# A nanobody against 7-carboxy-7-deazaguanine synthase

The surface this nanobody covers on 7-carboxy-7-deazaguanine synthase is made mostly of loops, bordered by parts of helices and strands. It presents a mix of aromatic rings, charged side chains and exposed backbone. All structures and outcomes here are computed, by modelling each complex and assessing its interface, and none is measured.

Target sequence: MENKKFWSFSDSLLNDLCGLCGVVNVCYLALSKSQCTLQLAGCNFSCKGCFSSARAGAGRDVSVEDIVECMPLGRRVLIAGGEPTLQVRELLELLSLLRGRCVILSTNGYFLSDRVVEGLFGSEVHLDLKAYTESIHREYTGRSNLPVLEAVERLHRYSVDFEVETVLIPGVVDSSEIERVAEFLSSISRDISLRIIRYVPVNGFSRRPTVEELEIAVALAERHLSYVTTSVEVRNHPVGGRVKIFF

Starting nanobody: QVQLQESGGGLVQAGGSLRLSCTTSGFTSDNSILSWFRQAPGEEREFVGAISLNAVVVYYADSVKGRFTISRDNAKNTFYLQMNSLKTEDTAVYYCAATRKRRSSGFRASAYAYWGQGTQVTVSS

Structure prediction before any mutation:
Amino acid sequence: MENKKFWSFSDSLLNDLCGLCGVVNVCYLALSKSQCTLQLAGCNFSCKGCFSSARAGAGRDVSVEDIVECMPLGRRVLIAGGEPTLQVRELLELLSLLRGRCVILSTNGYFLSDRVVEGLFGSEVHLDLKAYTESIHREYTGRSNLPVLEAVERLHRYSVDFEVETVLIPGVVDSSEIERVAEFLSSISRDISLRIIRYVPVNGFSRRPTVEELEIAVALAERHLSYVTTSVEVRNHPVGGRVKIFF
Amino acid sequence: QVQLQESGGGLVQAGGSLRLSCTTSGFTSDNSILSWFRQAPGEEREFVGAISLNAVVVYYADSVKGRFTISRDNAKNTFYLQMNSLKTEDTAVYYCAATRKRRSSGFRASAYAYWGQGTQVTVSS
């Protein structure tokens, strides 16, 4: 009786054809007391206010299994980076190996096909909707928002746990644009969560909105949605150091 | 308030079938996750499967995939666990459970705010 060894002659050929299967390009894995943050390399957007120059370099190719083995049990897993869905096969494999854990995907939503969204059932998604107005979205990111708007509908239809995040950027994505985002979301469901993020300036792109500007954006969004939150927290996070693993 | 009530448990021979029912009421969110869990004596509660409230998505634990089927009858506010090809290892108290909203946290029991009282399933050899 031939046993079920690691591989056979047929498996050897299949392994050659899938030589890149199970390998994902990674910037780093960051560990805190409560969370593992996997930072994947690459993005399909060229956002003007992004730290892309700091994260633009190529990552390292690392086996998906090795990455998961570096993730202490009992912690949340955040999959983020540039855009994780650029590596969709490896992303789905990661999600499979992480079954039973609390997993969060941070994504711009551009490549959230039905197949990917179905694979996210049971996980949490933080969806970056950069702007509702297409011309604003293109100017800010270099891409149409149409696929991202469609992704919101898919996430809702597939009952995925998700929250929409939009950065308030004076003169770019202002409070009226935040209201347009909220109005769009409410056309799908008033119960969709919106998190309004207070912009932190990068490379002289715009300025930081005031707390009053943030409060105005919240009030406008709350006209349409039942669940609106903000990010006003100070950037330097104190308690408990972070350990980064560069593969 | 959300209320969940299981029924349909009992004694069945290995290889047999049994259908559990969970009557639901009081949901205020249209995207709660409905799930079956089971607990054998001395064990922690084990996830069996989940269905979205709109019945678009169903997910099964590997140990029951292909043998168990989850479905929902919206008209009766009831969801079901059809258990086929039962094994002695399936002997447990079965619970239906629900989340407050679509938050599932990897189908961990701690994500579920609402629980039924449980129904005993005993599979005899």

Residues are numbered sequentially along each chain, not by an antibody scheme. Target residues are marked as such, and all others belong to the binder. Each variant is made from, and compared with, the incumbent, the best design so far.

## The CDR loops and the target's backbone

What does Arg102→Tyr + Arg103→Asn + Phe107→Asn do in CDR3? Predicted affinity decreases. In the starting design, Arg102 lies along target Ser159 to Phe162 and hydrogen-bonds to that backbone, Arg103 forms salt bridges with target Glu124 and Asp161, and Phe107 rests on target Phe121 and Gly122. The variant cannot be placed reliably, but giving up both positive charge and a packing ring is a plausible cost.

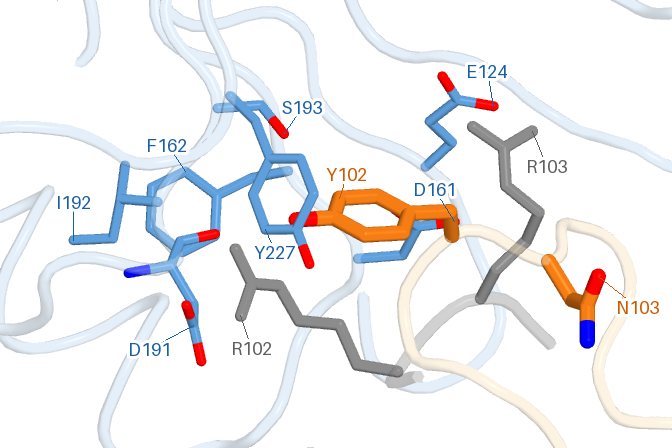
Arg102→Tyr + Arg103→Asn, laid onto the incumbent's pose near target Glu124, Asp161 and Phe162, with old side chains gray, new ones orange and target residues blue. Dashes in these pictures mark polar contacts in a single prediction; the discussion ignores those that don't recur across predictions.

How does Ile33→Phe + Ser104→Asn fare? It is expected to be a weaker binder. Ile33 of CDR1 sits against target Phe121, and Ser104 hydrogen-bonds to the backbone of target Gly122. Both replacements are larger and may crowd these contacts, though there is no dependable model to show it.

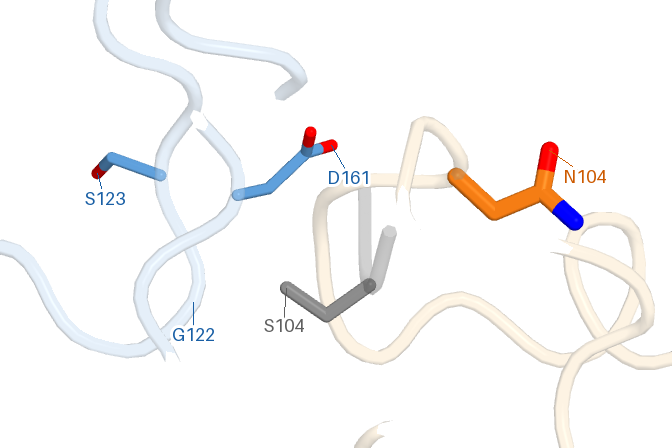
Ser104→Asn on the incumbent's pose, beside target Gly122, Ser123 and Asp161.

What follows from Asn54→Tyr + Tyr59→Asp in CDR2? Computed binding goes down. Asn54 hydrogen-bonds to the backbone of target Arg157, while Tyr59 bonds to target Arg99 and leans on both it and target Phe121. An aspartate could in principle pair with the arginine, but it lacks the ring's broad surface. The variant's own contacts are uncertain.

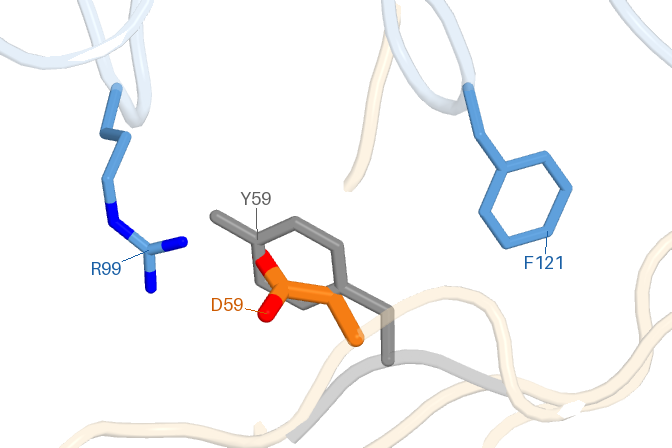
Tyr59→Asp on the incumbent's pose, with target Arg99 and Phe121.

What about Ile33→Leu + Arg102→Tyr + Ser105→Thr? Predicted affinity falls, and the starting design stays. No trustworthy arrangement emerges. Leucine changes the shape offered to target Phe121, and tyrosine cannot reproduce the way Arg102 donates hydrogen bonds to the backbone of target Val160 and Phe162. Ser105 only grazes the target, so it seems a less likely cause.

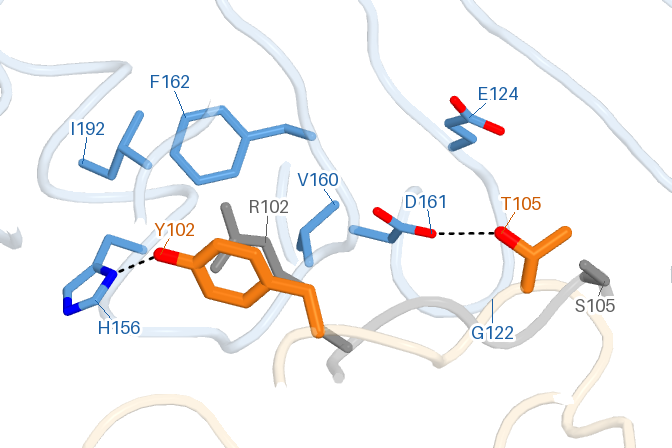
Arg102→Tyr + Ser105→Thr near target Gly122, Val160, Asp161 and Phe162.

## Around target Phe121 and Asp191

How does Ile33→Val + Lys101→Arg compare? It is expected to be a much stronger binder and becomes the incumbent. Valine keeps the contact with target Phe121 using one carbon fewer. Where Lys101 merely brushes target Ser193, Arg101 hydrogen-bonds to it and to the backbone of target Asp191, and lies against target Tyr227. Arginine's flat, donor-rich end suits both roles.

The binder also shifts: Asn31 meets target His156 and the Tyr60 backbone bonds to target Arg99, while Tyr59 loses its bond to that arginine and Arg102 its bond to target Val160. Arg101 is the tempting explanation, but neither substitution is tested alone.

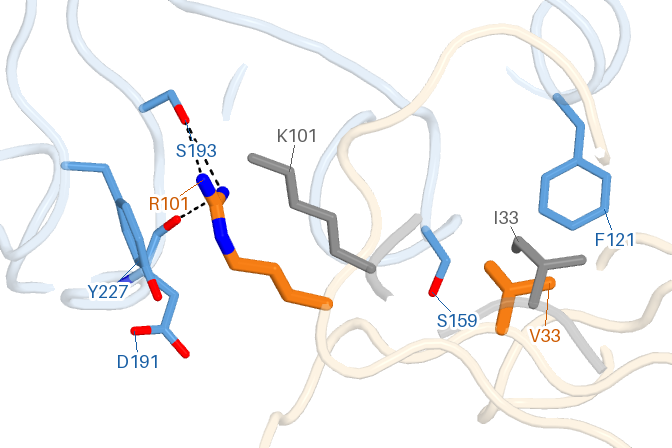
Ile33→Val + Lys101→Arg with target Phe121, Asp191, Ser193 and Tyr227.

What happens with Ser52→Ala + Ser104→Thr? Predicted affinity increases, and both substitutions are carried forward. Ala52 still touches target Phe121, and shedding a hydroxyl may suit that nonpolar ring. In the incumbent, Ser104 bonds through its backbone to target Asp161, whereas Thr104 bonds to the backbone of target Gly122. The binder moves again, restoring the bond from Arg102 to target Val160 and giving up the recent Asn31 and Tyr60 contacts.

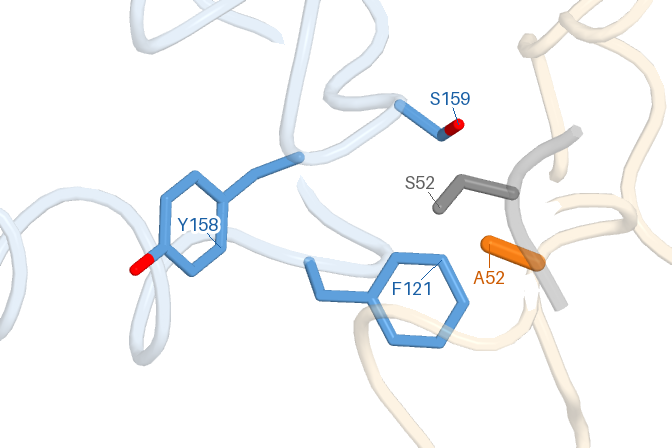
Ser52→Ala beside target Phe121, Tyr158 and Ser159.

Where does Ala52→Gln + Val58→Ile lead? Computed binding goes down sharply. The complex is too uncertain to interpret, but a long, polar glutamine may not fit where alanine meets target Phe121. Val58 has only a glancing contact with that ring.

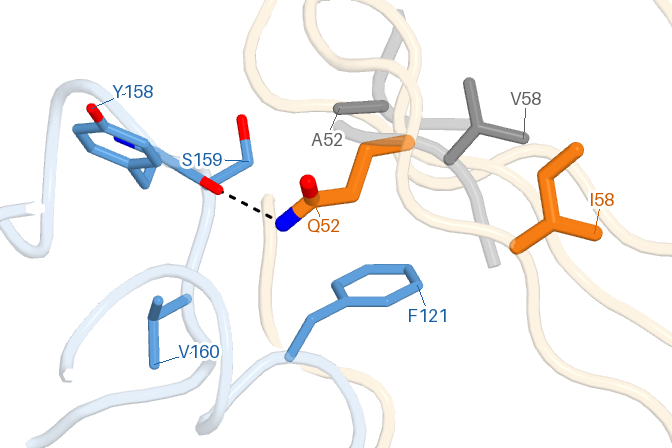
Ala52→Gln + Val58→Ile near target Phe121 and Tyr158.

## From the acidic patch to the aromatic rings

What is the effect of Arg102→Ala + Arg103→His + Phe107→Asn? The variant is expected to be a weaker binder. Ala102 makes no lasting contact, and His103 trades the salt bridges with target Glu124 and Asp161 for a hydrogen bond to target His156 and packing nearby. Asn107 keeps target Gly122 but loses target Phe121, as do Val33 and Ala52 in the repositioned binder. The new contacts apparently do not repay these losses.

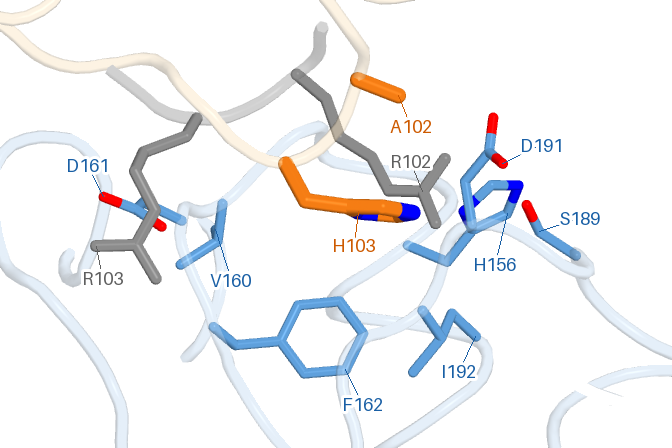
Arg102→Ala + Arg103→His near target His156, Asp161 and Phe162, with the old binder laid onto the new pose.

How does the design respond to Ala50→Ile + Ala55→Ser? Predicted affinity decreases greatly. Ala50 is already against target Phe121, whereas Ala55 has no regular partner. Crowding by isoleucine is therefore the simpler guess, although the variant has no reliable placement.

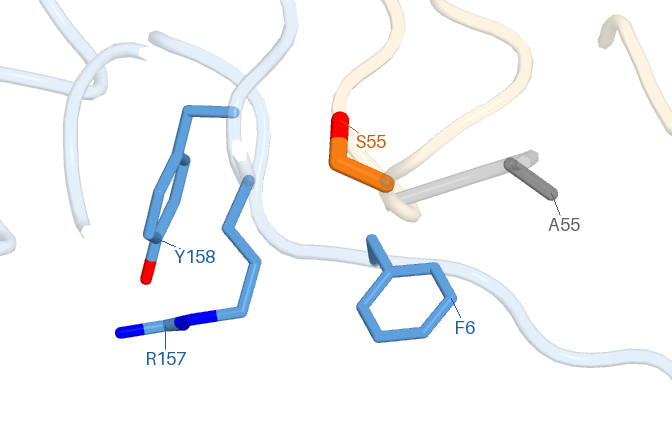
Ala55→Ser on the incumbent's pose, with target Phe6, Arg157 and Tyr158.

What comes of Val57→Ile + Arg101→Tyr + Phe107→Tyr? There is a large drop in computed binding. Ile57 keeps target Tyr158 but loses target Phe121. Tyr101 still lies on target Tyr227, without arginine's bond to the backbone of target Asp191, and Tyr107 adds contact with target Arg99. As the binder shifts, Val33 and Ala52 leave target Phe121 and Asn54 loses its hydrogen bond, which suggests a cost spread across the interface.

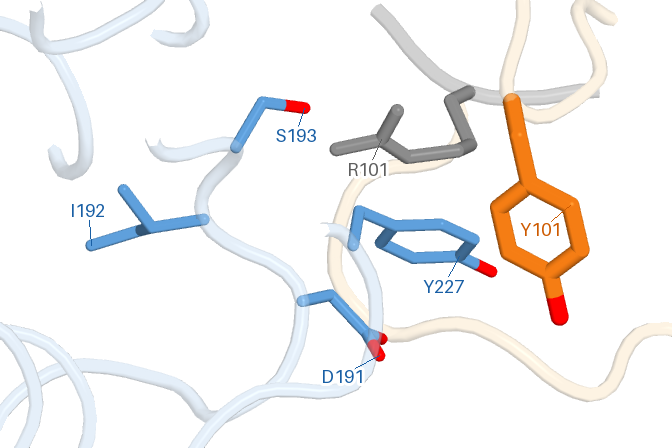
Arg101→Tyr with target Asp191, Ser193 and Tyr227.

## Around target Gly122 and Tyr158

What does Ile51→Leu + Gly106→Gln bring? Predicted affinity decreases. Leu51 loses isoleucine's marginal contact with target Phe121. Gly106 pairs backbone to backbone with target Gly122; Gln106 instead touches target Phe121 and bonds to the backbone of target Gly122 and Ser159. That looks like a local gain, but the binder moves and CDR2 loses contacts at Ala52, Asn54 and Val56. Making room for a side chain here may displace the rest.

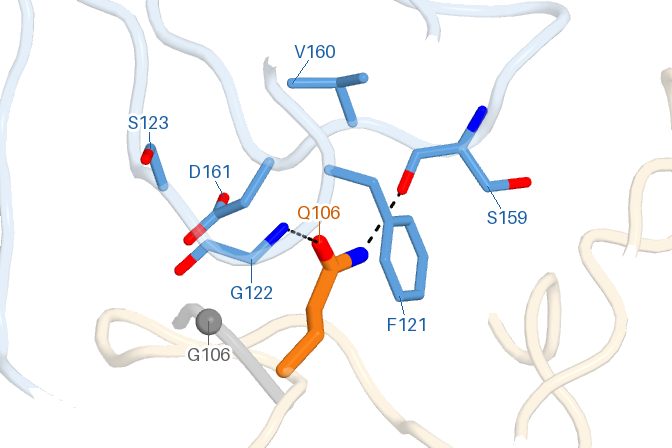
Gly106→Gln beside target Phe121, Gly122 and Ser159, with the old binder laid onto the new pose.

How does Asn54→Trp + Val57→Lys turn out? It is expected to be a far weaker binder. Tryptophan replaces the compact amide bonded to the backbone of target Arg157, and lysine puts a charge where valine meets target Phe121 and Tyr158. Either could be responsible, and the modelling settles on no clear arrangement.

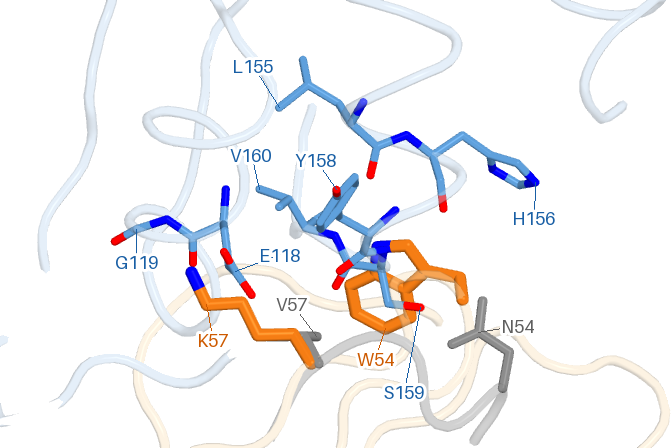
Asn54→Trp + Val57→Lys on the incumbent's pose, near target Glu118, His156 and Tyr158.

What results from Arg102→Asn + Ser105→Asn + Gly106→Pro? Computed binding goes down steeply. Proline has no backbone NH to donate and restricts the loop's shape, which could disrupt the pairing with target Gly122. Asn102 lacks arginine's reach along target Ser159 to Phe162, while Ser105 has little contact to lose. Without a credible complex, these remain inferences.

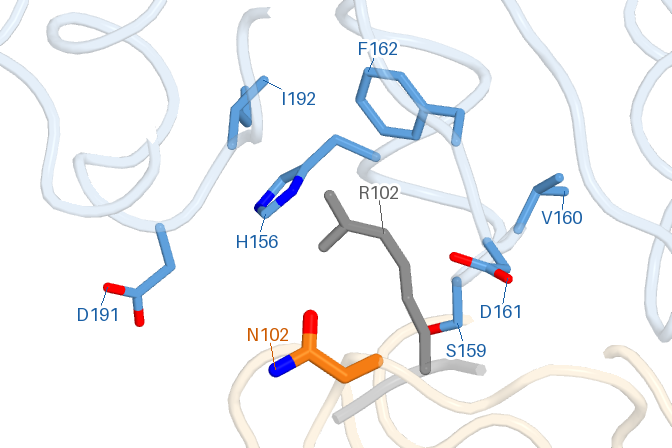
Arg102→Asn on the incumbent's pose, beside target Ser159, Val160, Asp161 and Phe162.

And Val33→Tyr + Tyr59→Asp? Predicted affinity falls a long way. Both positions touch target Phe121 in the incumbent, so the variant may add too much bulk at one while removing a useful ring at the other. How it would sit is unresolved.

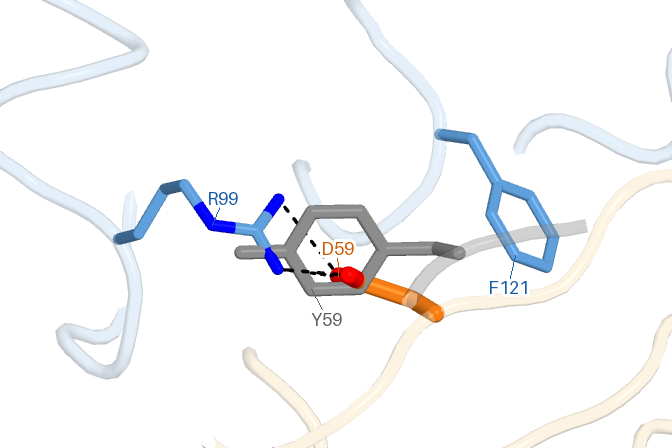
Tyr59→Asp with target Arg99 and Phe121.

How does Val57→Trp + Gly106→Leu compare? A much weaker binder is expected. Val57 fits against target Phe121 and Tyr158, and Gly106 lies close to target Gly122. Extra hydrophobic bulk probably obstructs these close approaches, though no firm structure confirms it.

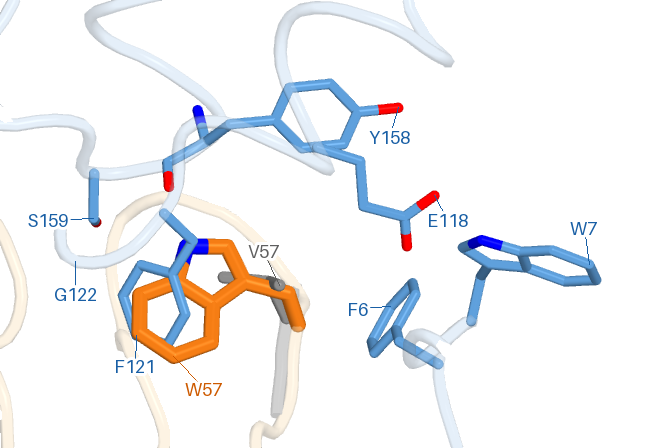
Val57→Trp on the incumbent's pose, among target Phe6, Trp7, Phe121 and Tyr158.

What does Ala55→Gly + Val56→Ile + Val58→Ser do? Computed binding goes up, and the variant replaces the incumbent. Val56 touches target Tyr158, and the longer Ile56 reaches target Arg157 as well. Position 55 still has no stable contact, and position 58 still only skims target Phe121. The added packing may explain the gain, but glycine or serine could also help by changing how the loop bends.

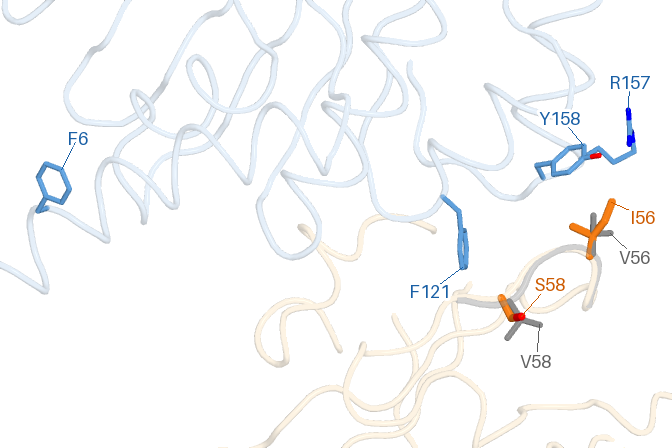
Val56→Ile + Val58→Ser with target Phe6, Phe121, Arg157 and Tyr158.

## The whole interface

The best design carries Ile33→Val + Ser52→Ala + Ala55→Gly + Val56→Ile + Val58→Ser + Lys101→Arg + Ser104→Thr. It is expected to be a much stronger binder than the starting nanobody. Its interface is modelled with confidence, although framework Lys65 sits near the like charge of target Arg99.

Final sequence: QVQLQESGGGLVQAGGSLRLSCTTSGFTSDNSVLSWFRQAPGEEREFVGAIALNGIVSYYADSVKGRFTISRDNAKNTFYLQMNSLKTEDTAVYYCAATRRRRTSGFRASAYAYWGQGTQVTVSS

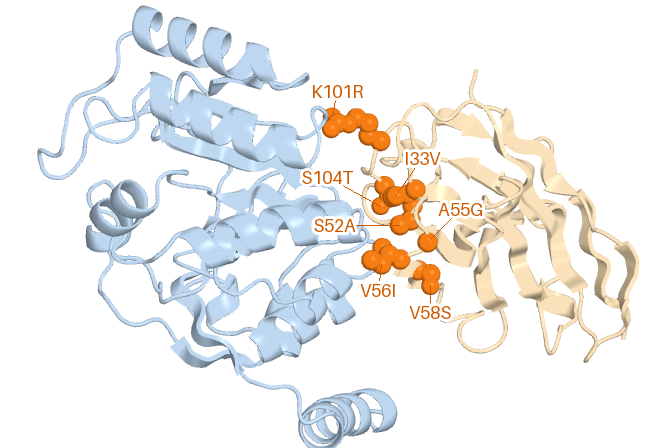
The final complex, with the target pale blue, the binder pale orange and side chains that differ from the start as orange spheres.

The predictions favor a close nonpolar fit around target Phe121: compact side chains at Val33, Ala50, Ala52 and Val57, with aromatic rings at Tyr59 and Phe107. Next to this cluster, a branched hydrophobic Ile56 covers target Arg157 and Tyr158.

On the polar side, they favor arginines in CDR3. Arg101 reaches target Tyr227 and the backbone of target Asp191, Arg102 bonds to target His156 and Val160, and Arg103 pairs with target Glu124 and Asp161. Small residues engage exposed backbone, with Asn54 at target Arg157 and both Thr104 and Gly106 at target Gly122.

The predictions disfavor added bulk at binder positions 33, 50, 52, 57 and 106, charge at 57 or 59, and loss of the CDR3 arginines. Since every variant combines substitutions, these preferences are inferred from groups of changes. Together they point to keeping the fit around target Phe121 snug and seeking new contacts at the rim.